# Nanobody edits against a Streptomyces BON domain-containing protein

The target was a BON domain-containing protein from an unclassified Streptomyces.

Target sequence: MTLYVTVATSVRSAMRNAPAHAARIASLLPGEWTARVASSEGDITLAVRGETVRPEEAREVVTAALEDPALEGWSVRDVRRLTD

Starting nanobody (VHH), numbered sequentially along the chain: EVQLVESGGGLVQPGGSLRLSCAASGVTSSDNAMGWFRQAPGKGREFVATHATYRGSDRTNYADSVKGRFTISRDNAGNSVYLQMNSLRAEDTAVYYCLFQVLGLIGSSEPPDYWGQGTQVTVSS

The two are predicted to dock like this:
């Protein structure tokens, strides 16, 4: 099962460093989660895979990861299940 | 201050293999990530792979374009990271940069990211 978590920012300096920020977010996620990252201007999309990953859990965990000071300016915009 | 020394780049034929190495010195945090980014001519810097230790557990992450072909690993001390690149393709041609990320920096003034100087990988017939 795959969830797509979109993280967004309007801070220009964060936008310019989105690839490194995407890698940081993936590094802060639980080790049992498989995360694939894609970044573009202002957005980072995490494809989170796991047998028991639930949307509310994914939102909570990513929101907690965004408390990292190096990730200031990013927030969770959306969590979507591919099949729904 | 963290310093990074990269090695292992070079010229290789399509289908070949290379192993990149990056050694970190000055590491003071056990919660960190090391990994690789690459930049092809005329393109932005792209994530390749990371190995992170955070809150006592390890994790690896790969870009979709390299998953199954590249393997990241770290030595037992955690100060060196390696990227084994197999089944290389022309589109893997890029400068590969080592990245060191300090994790868990709430209240710290230490820089969050450190970058190496880059090593060239060229995949050509």
């Amino acid at each position: 099962m795959t969830l797509y978590v979109t993280v967004a920012t309007s801070v220009r300096s964060a936008m310019r460093n989105a690839p490194a920020h995407a890698a940081r977010i993936a590094s802060l996620l639980p080790g049992e989660w498989t995360a694939r990252v894609a970044s573009s201007e202002g957005d980072i999309t995490l494809a989170v895979r796991g047998e028991t990953v639930r949307p509310e859990e994914a939102r909570e965990v990513v929101t907690a990861a965004l408390e990292d000071p190096a990730l200031e300016g990013w927030s969770v915009r959306d969590v979507r299940r591919l099949t729904d | 201050e963290v310093q990074l020394v990269e090695s292992g780049g070079g010229l290789v034929q399509p289908g070949g293999s290379l192993r990149l190495s990056c050694a970190a010195s000055g590491v003071t945090s056990s919660d960190n990530a090391m990994g690789w980014f690459r930049q092809a001519p005329g393109k932005g810097r792209e994530f390749v792979a990371t190995h992170a230790t955070y809150r006592g557990s390890d994790r690896t992450n790969y870009a979709d374009s390299v998953k199954g072909r590249f393997t990241i690993s770290r030595d037992n001390a955690g100060n060196s990271v390696y990227l084994q690149m197999n089944s290389l393709r022309a589109e893997d041609t890029a400068v590969y940069y080592c990245l060191f990320q300090v994790l868990g920096l709430i209240g710290s003034s230490e820089p969050p990211d450190y970058w190496g100087q880059g090593t060239q990988v060229t995949v050509s017939s």

All structures and effects on binding described here were computed, not measured.

## CDR2 and CDR3 along the target's Arg24 helix

The first trial combined R59T, L103Y and P112D, and the predicted result was a large loss of binding. In the starting binder, Arg59 hydrogen-bonded to the backbone of target Ser27 and Leu29, and Leu103 lay against target Arg24 and Leu28. Binder Pro112 touched target Ala70 and bonded to Arg24 through its backbone. The variant could not be placed reliably on the target, so its contacts were unknown, and the starting sequence remained the working design.

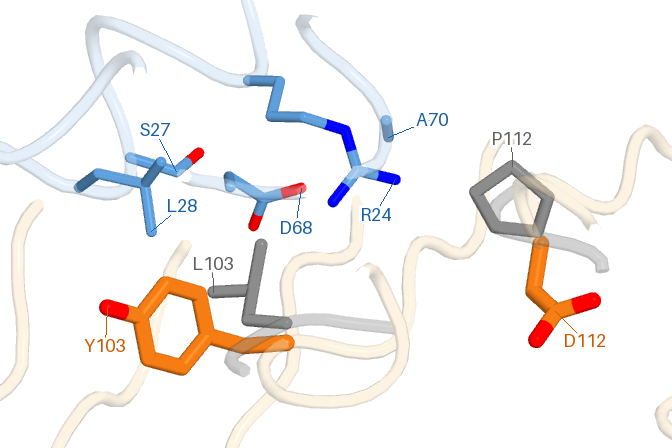
L103Y and P112D laid onto the earlier pose near target Arg24, Leu28 and Ala70, with old side chains in gray, new ones in orange and target residues in blue. In every panel, a dashed line is a polar contact in that particular model; the text counts only contacts that most of the models share.

A binder with R59I, L103P and D113S was a far weaker predicted hit than the working design. Isoleucine could not supply the side-chain hydrogen bonds of binder Arg59, serine could not keep the salt bridge from binder Asp113 to target Arg24, and proline would have constrained CDR3. Any of these could have contributed, and no dependable pose emerged to distinguish them.

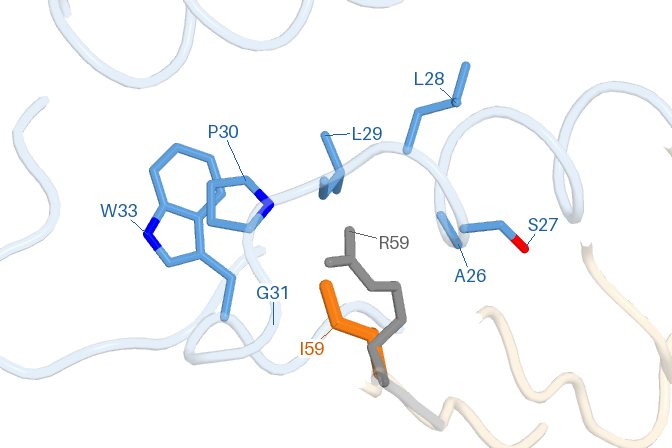
R59I overlaid on the earlier pose, beside target Ala26 through Gly31 and Trp33.

Y54M and L103N, when placed in the working design, shifted predicted binding sharply for the worse. Binder Tyr54 and Leu103 had both rested on target Leu28. The variant's placement was uncertain, but a flexible methionine and a polar asparagine plausibly made a poorer cover for that hydrophobic side chain.

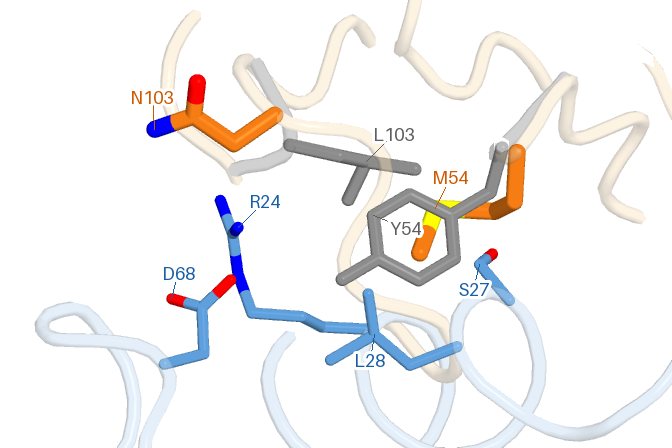
L103N and Y54M on the earlier pose, with target Arg24, Ser27, Leu28 and Asp68.

With R59T and V102E, the binder was predicted to hold the target much less firmly, and no convincing pose was found. Threonine was probably too short to reach the target backbone as Arg59 had. Binder Val102 had bonded to target Arg24 through its main chain, so a glutamate there had no assured route to a salt bridge.

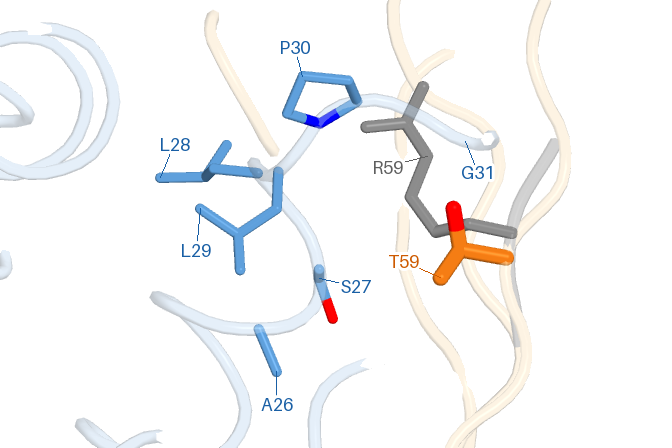
R59T beside the target stretch from Ala26 to Gly31.

For the V102P variant, predicted affinity declined steeply. Proline lacks an amide hydrogen and restricts backbone angles, so it may have distorted the part of CDR3 whose main chain bonded to target Arg24. Without a trustworthy pose, that remained an inference.

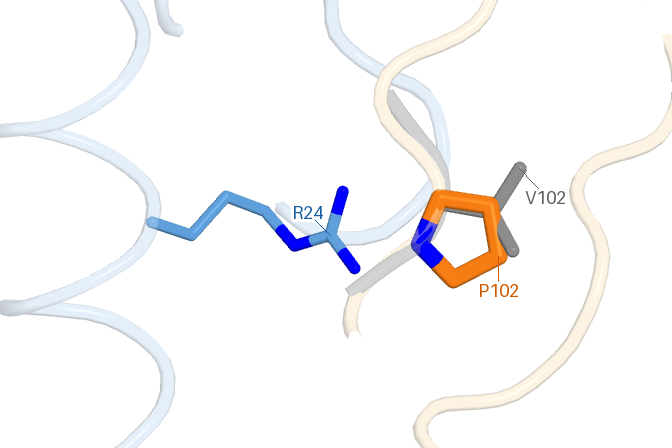
V102P superimposed on the earlier pose, next to target Arg24.

Given R59Y, V102E and I106W together, affinity was expected to fall a long way. The edits replaced the binder's hydrogen-bonding Arg59, put a charge at 102 and enlarged Ile106, which had leaned on target Pro69. The complex was too uncertain to show which change mattered most.

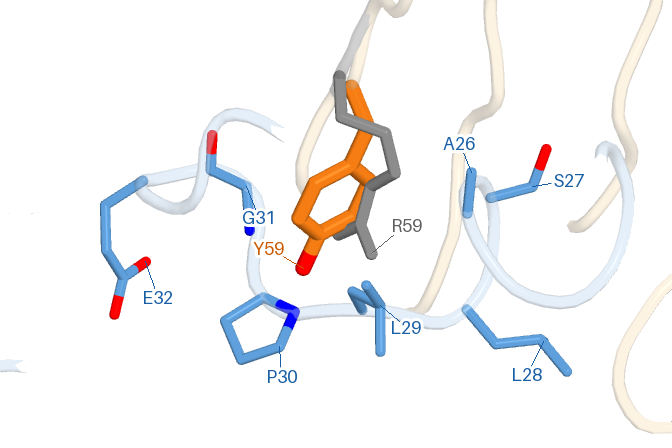
R59Y on the earlier pose, alongside target Ala26 through Glu32.

When the binder took on L103Y alone, the computed result was a large loss of binding. No reliable pose was obtained, but the space leucine had occupied by target Arg24 and Leu28 seemed ill suited to a larger, hydroxyl-bearing ring. This edit could have been enough to explain the first trial, though that did not clear its companions there.

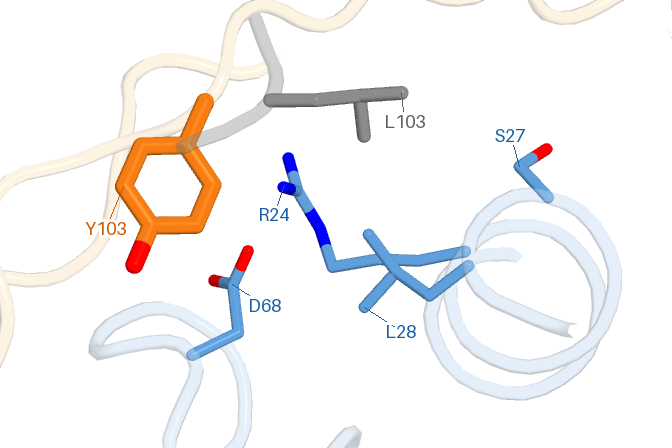
L103Y laid onto the earlier pose among target Arg24, Ser27, Leu28 and Asp68.

A binder carrying A52N, L103H and P112D was a much weaker predicted hit than the working design. Binder Ala52 had sat against target Ser27, where asparagine may have been too large. Histidine put a polar ring in place of Leu103, and aspartate at 112 may have been repelled by target Asp68. The variant had no well-defined pose against which to check these ideas.

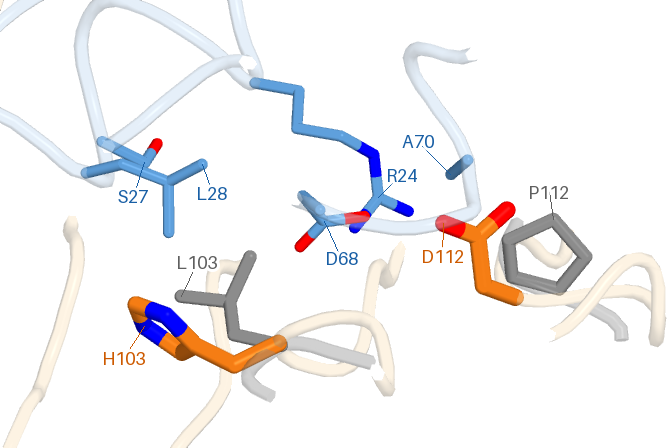
P112D and L103H overlaid on the earlier pose, with target Arg24, Leu28, Asp68 and Ala70.

R59Y, L103Y and G104H, introduced together, moved modelled binding far in the unfavorable direction, again without a dependable pose. Binder Gly104 had only grazed target Asp68. Since L103Y was damaging by itself and Arg59 was also gone, the trial said little about histidine at 104.

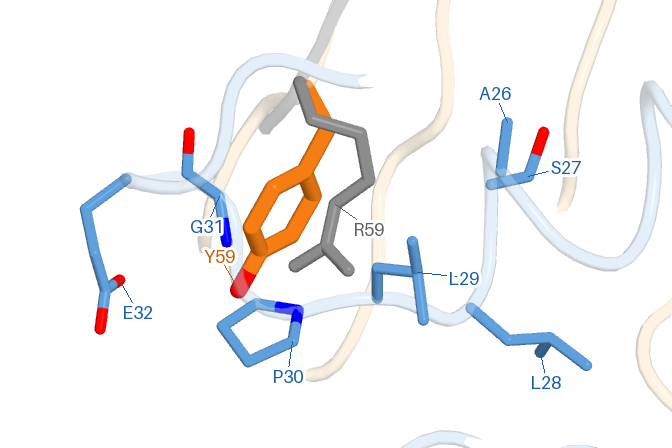
R59Y superimposed on the earlier pose near target Ser27, Leu29, Pro30 and Gly31.

## CDR3 between the target's Arg24 and its Asp68 loop

With D58G and G104K, the binder was predicted to hold the target more firmly, and both edits entered the working design. Where glycine had offered almost nothing, Lys104 lay against target Leu28, Ala65 and Asp68. It hydrogen-bonded to the backbone of target Ala64, while its own backbone bonded to Asp68. A long aliphatic stem with a donor at its tip appeared well suited to spanning the two target helices.

Binder position 58 went from brushing target Gly31 to having no lasting contact. Binder Arg59 traded its bond to the target's Ser27 backbone for bonds at Ala26 and Pro30, while binder Phe47 and Leu103 lost touch with target Val37 and Arg24, respectively. The two edits were not tried separately, so neither could be given sole credit.

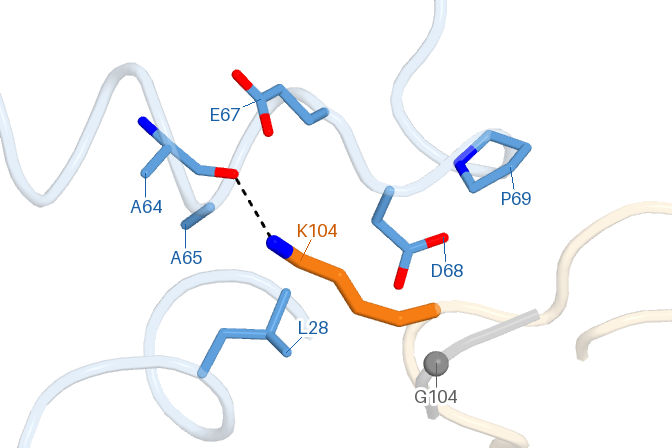
G104K with target Leu28, Ala64, Ala65 and Asp68.

For the P112R variant, computed affinity dropped markedly. Arg112 kept the backbone bond to target Arg24 and the contact with Ala70, and even formed a salt bridge with target Asp68. However, it brought a positive charge close to Arg24, and binder Lys104 lost its hold on target Leu28 and Ala64. Those costs apparently outweighed the new ion pair.

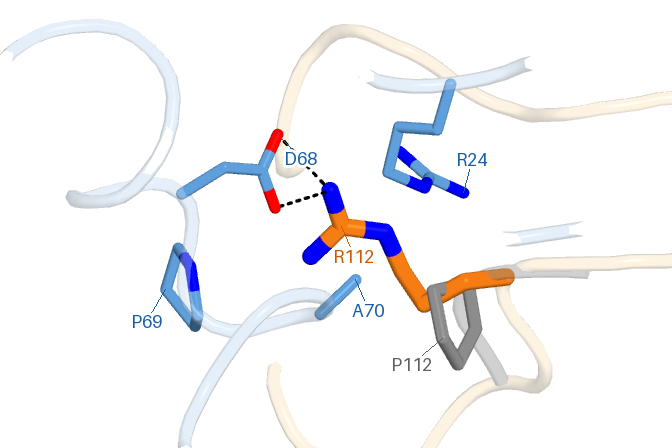
P112R among target Arg24, Asp68, Pro69 and Ala70.

Given Q101M, L105Q and P112Y, affinity was expected to increase, and all three were carried forward. Binder Met101 gave up glutamine's hydrogen bond to the target's Ala20 backbone but lay along Ala23 as well as Arg24. Binder Tyr112 preserved the backbone bond to Arg24 and covered target Pro69 in addition to Ala70, while position 105 stayed at the fringe. Aromatic rings often sit well against proline, so broader nonpolar contact was a reasonable explanation, although no single edit was isolated.

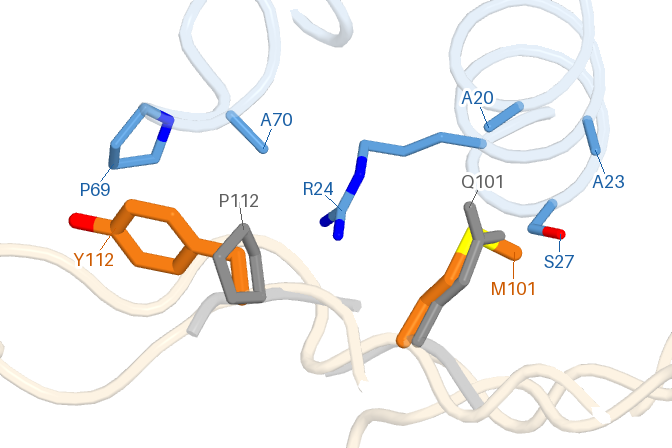
Q101M and P112Y with target Ala20, Ala23, Arg24, Pro69 and Ala70.

## CDR2 and CDR3 around the target's Ser27, Leu28 and Ala65

Adding Y54A and G58I to the binder resulted in a large predicted loss of binding. Alanine no longer reached target Leu28 as the tyrosine had, and Ile58 found no stable partner. Binder Leu103 shifted from target Ser27 to Arg24, and Lys104 lost its contacts with target Ala64 and Ala65. This suggested that changes in CDR2 could unsettle CDR3 as well.

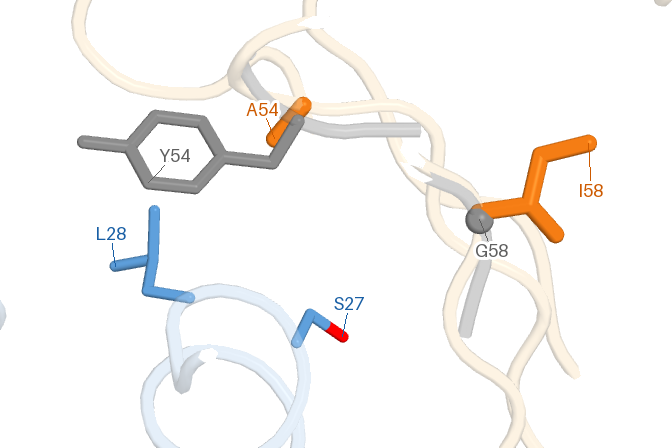
Y54A and G58I near target Ser27 and Leu28.

The binder with A52S was a stronger predicted hit and became the working design. Ser52 kept alanine's contact with target Ser27 and added a hydrogen bond to that residue's backbone, while binder Leu103 regained contact with target Arg24. As the only edit, it accounted for the gain, probably because a hydroxyl added a polar bond with little extra bulk.

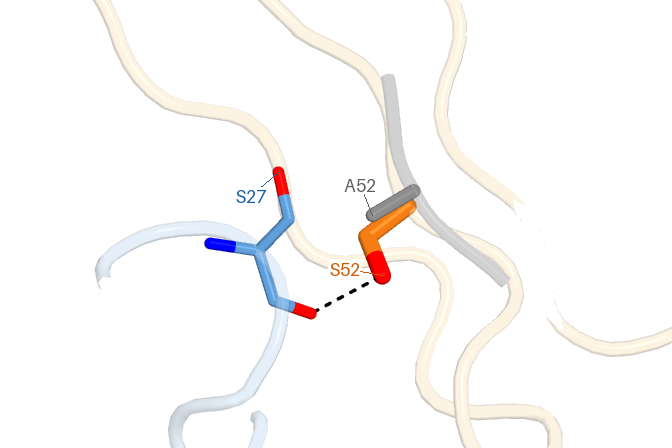
A52S beside target Ser27.

T50V, I106V and Y112T, when placed in the working design, shifted predicted binding unfavorably. Binder position 50 still only skimmed target Ala23 and Ser27, and Val106 still met target Pro69. Thr112 added a hydrogen bond to target Arg24 but gave up tyrosine's cover of Pro69 and Ala70, and binder Lys104 slipped off target Ala65. The lost packing seemed to matter more than that bond or the framework's new contacts with target Ala35 and Val37.

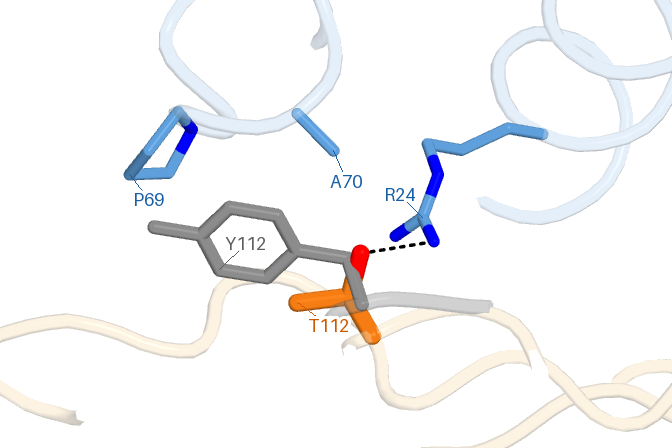
Y112T with target Arg24, Pro69 and Ala70.

With Y54R and S57Y, the modelled binder held the target far less firmly. Arg54 still touched target Leu28, Tyr57 lacked even serine's glancing contact with target Gly31, and binder Lys104 again left target Ala65. A charged group may have been a poor neighbor for leucine, but these modest changes did not explain the size of the loss.

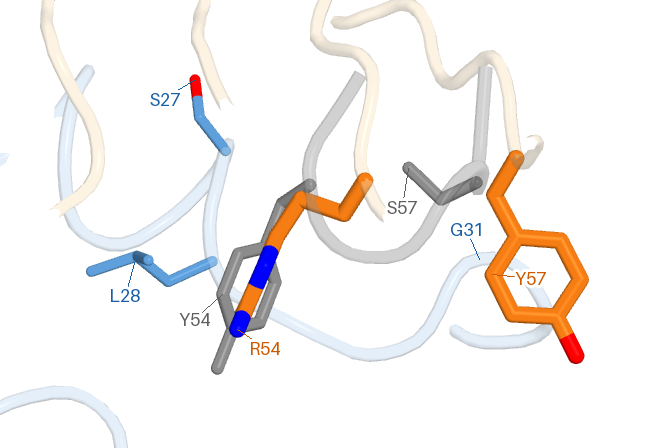
Y54R and S57Y near target Ser27, Leu28 and Gly31.

For the variant with S52A, K104R and Y112P, predicted affinity declined greatly. The two reversions removed the hydrogen bond to target Ser27 and the ring's contact with target Pro69. Arg104 retained lysine's hydrogen bonds but missed target Ala65, and binder Asn61 and Leu103 lost their packing against target Ala26 and Arg24. Arginine's own effect could not be separated from that of the reversions.

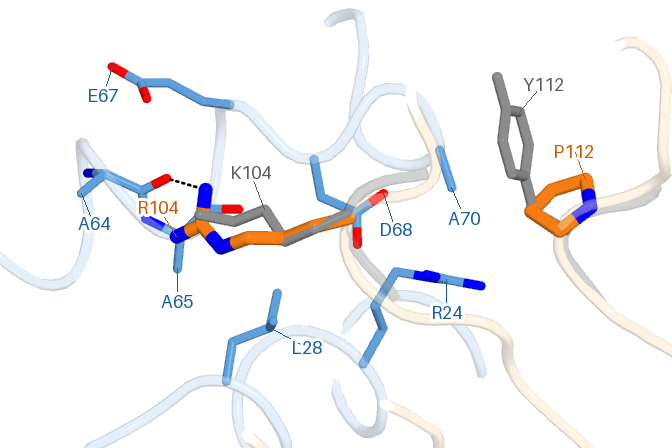
K104R and Y112P with target Arg24, Leu28, Ala64, Ala65, Asp68 and Ala70.

Given R59Q and K104M, affinity was expected to decrease, and neither edit was kept. In the working design, Arg59 bonded to the target backbone at Ala26, Pro30, Trp33 and Ala35, whereas glutamine reached only Pro30 and Trp33. Met104 kept lysine's packing and added target Glu67, but had no side-chain donor for Ala64. Binder Asn61 also lost its packing against target Ala26. The result suggested that the hydrogen-bonding tip mattered at one or both edited positions.

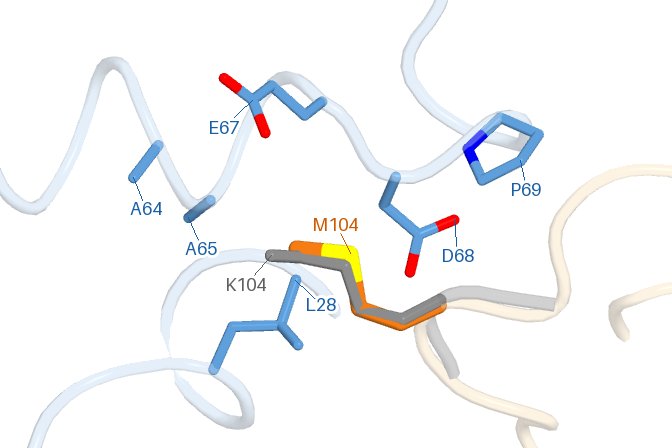
K104M among target Leu28, Ala64, Ala65, Glu67 and Asp68.

## The interface as a whole

The best design was the one reached with A52S, which also carried D58G, Q101M, G104K, L105Q and P112Y. It was predicted to bind far better than the starting nanobody, and its interface was modelled with confidence.

Final sequence: EVQLVESGGGLVQPGGSLRLSCAASGVTSSDNAMGWFRQAPGKGREFVATHSTYRGSGRTNYADSVKGRFTISRDNAGNSVYLQMNSLRAEDTAVYYCLFMVLKQIGSSEPYDYWGQGTQVTVSS

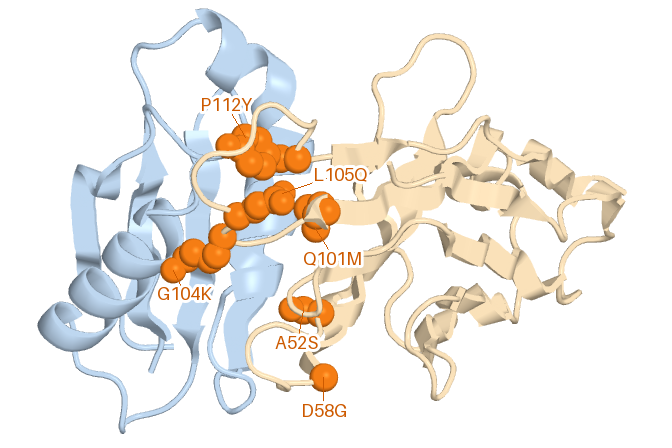
The final complex, with the target in pale blue, the binder in pale orange and side chains that differ from the start as orange spheres.

The predictions favored a binder that surrounded target Arg24 with the nonpolar Met101 and Leu103, the acidic Asp113 and backbone bonds from positions 102 and 112. The best design placed aromatic rings at 54, against target Leu28, and at 112, where Tyr112 joined Ile106 on target Pro69. Its unedited framework supplied Phe37 and Phe47 against the helix around target Ala23, and Asp64 opposite target Arg36.

The predictions also favored donors sized to reach the target backbone: a small serine at 52, an arginine at 59 and a lysine at 104. Once that lysine was present, every variant that fared worse had lost part of its contact with target Leu28, Ala64 or Ala65. The clearest things to avoid, each tried alone, were proline at 102, tyrosine at 103 and arginine at 112. Replacing Tyr54 or Arg59 was also consistently disfavored, although only ever tried alongside other edits.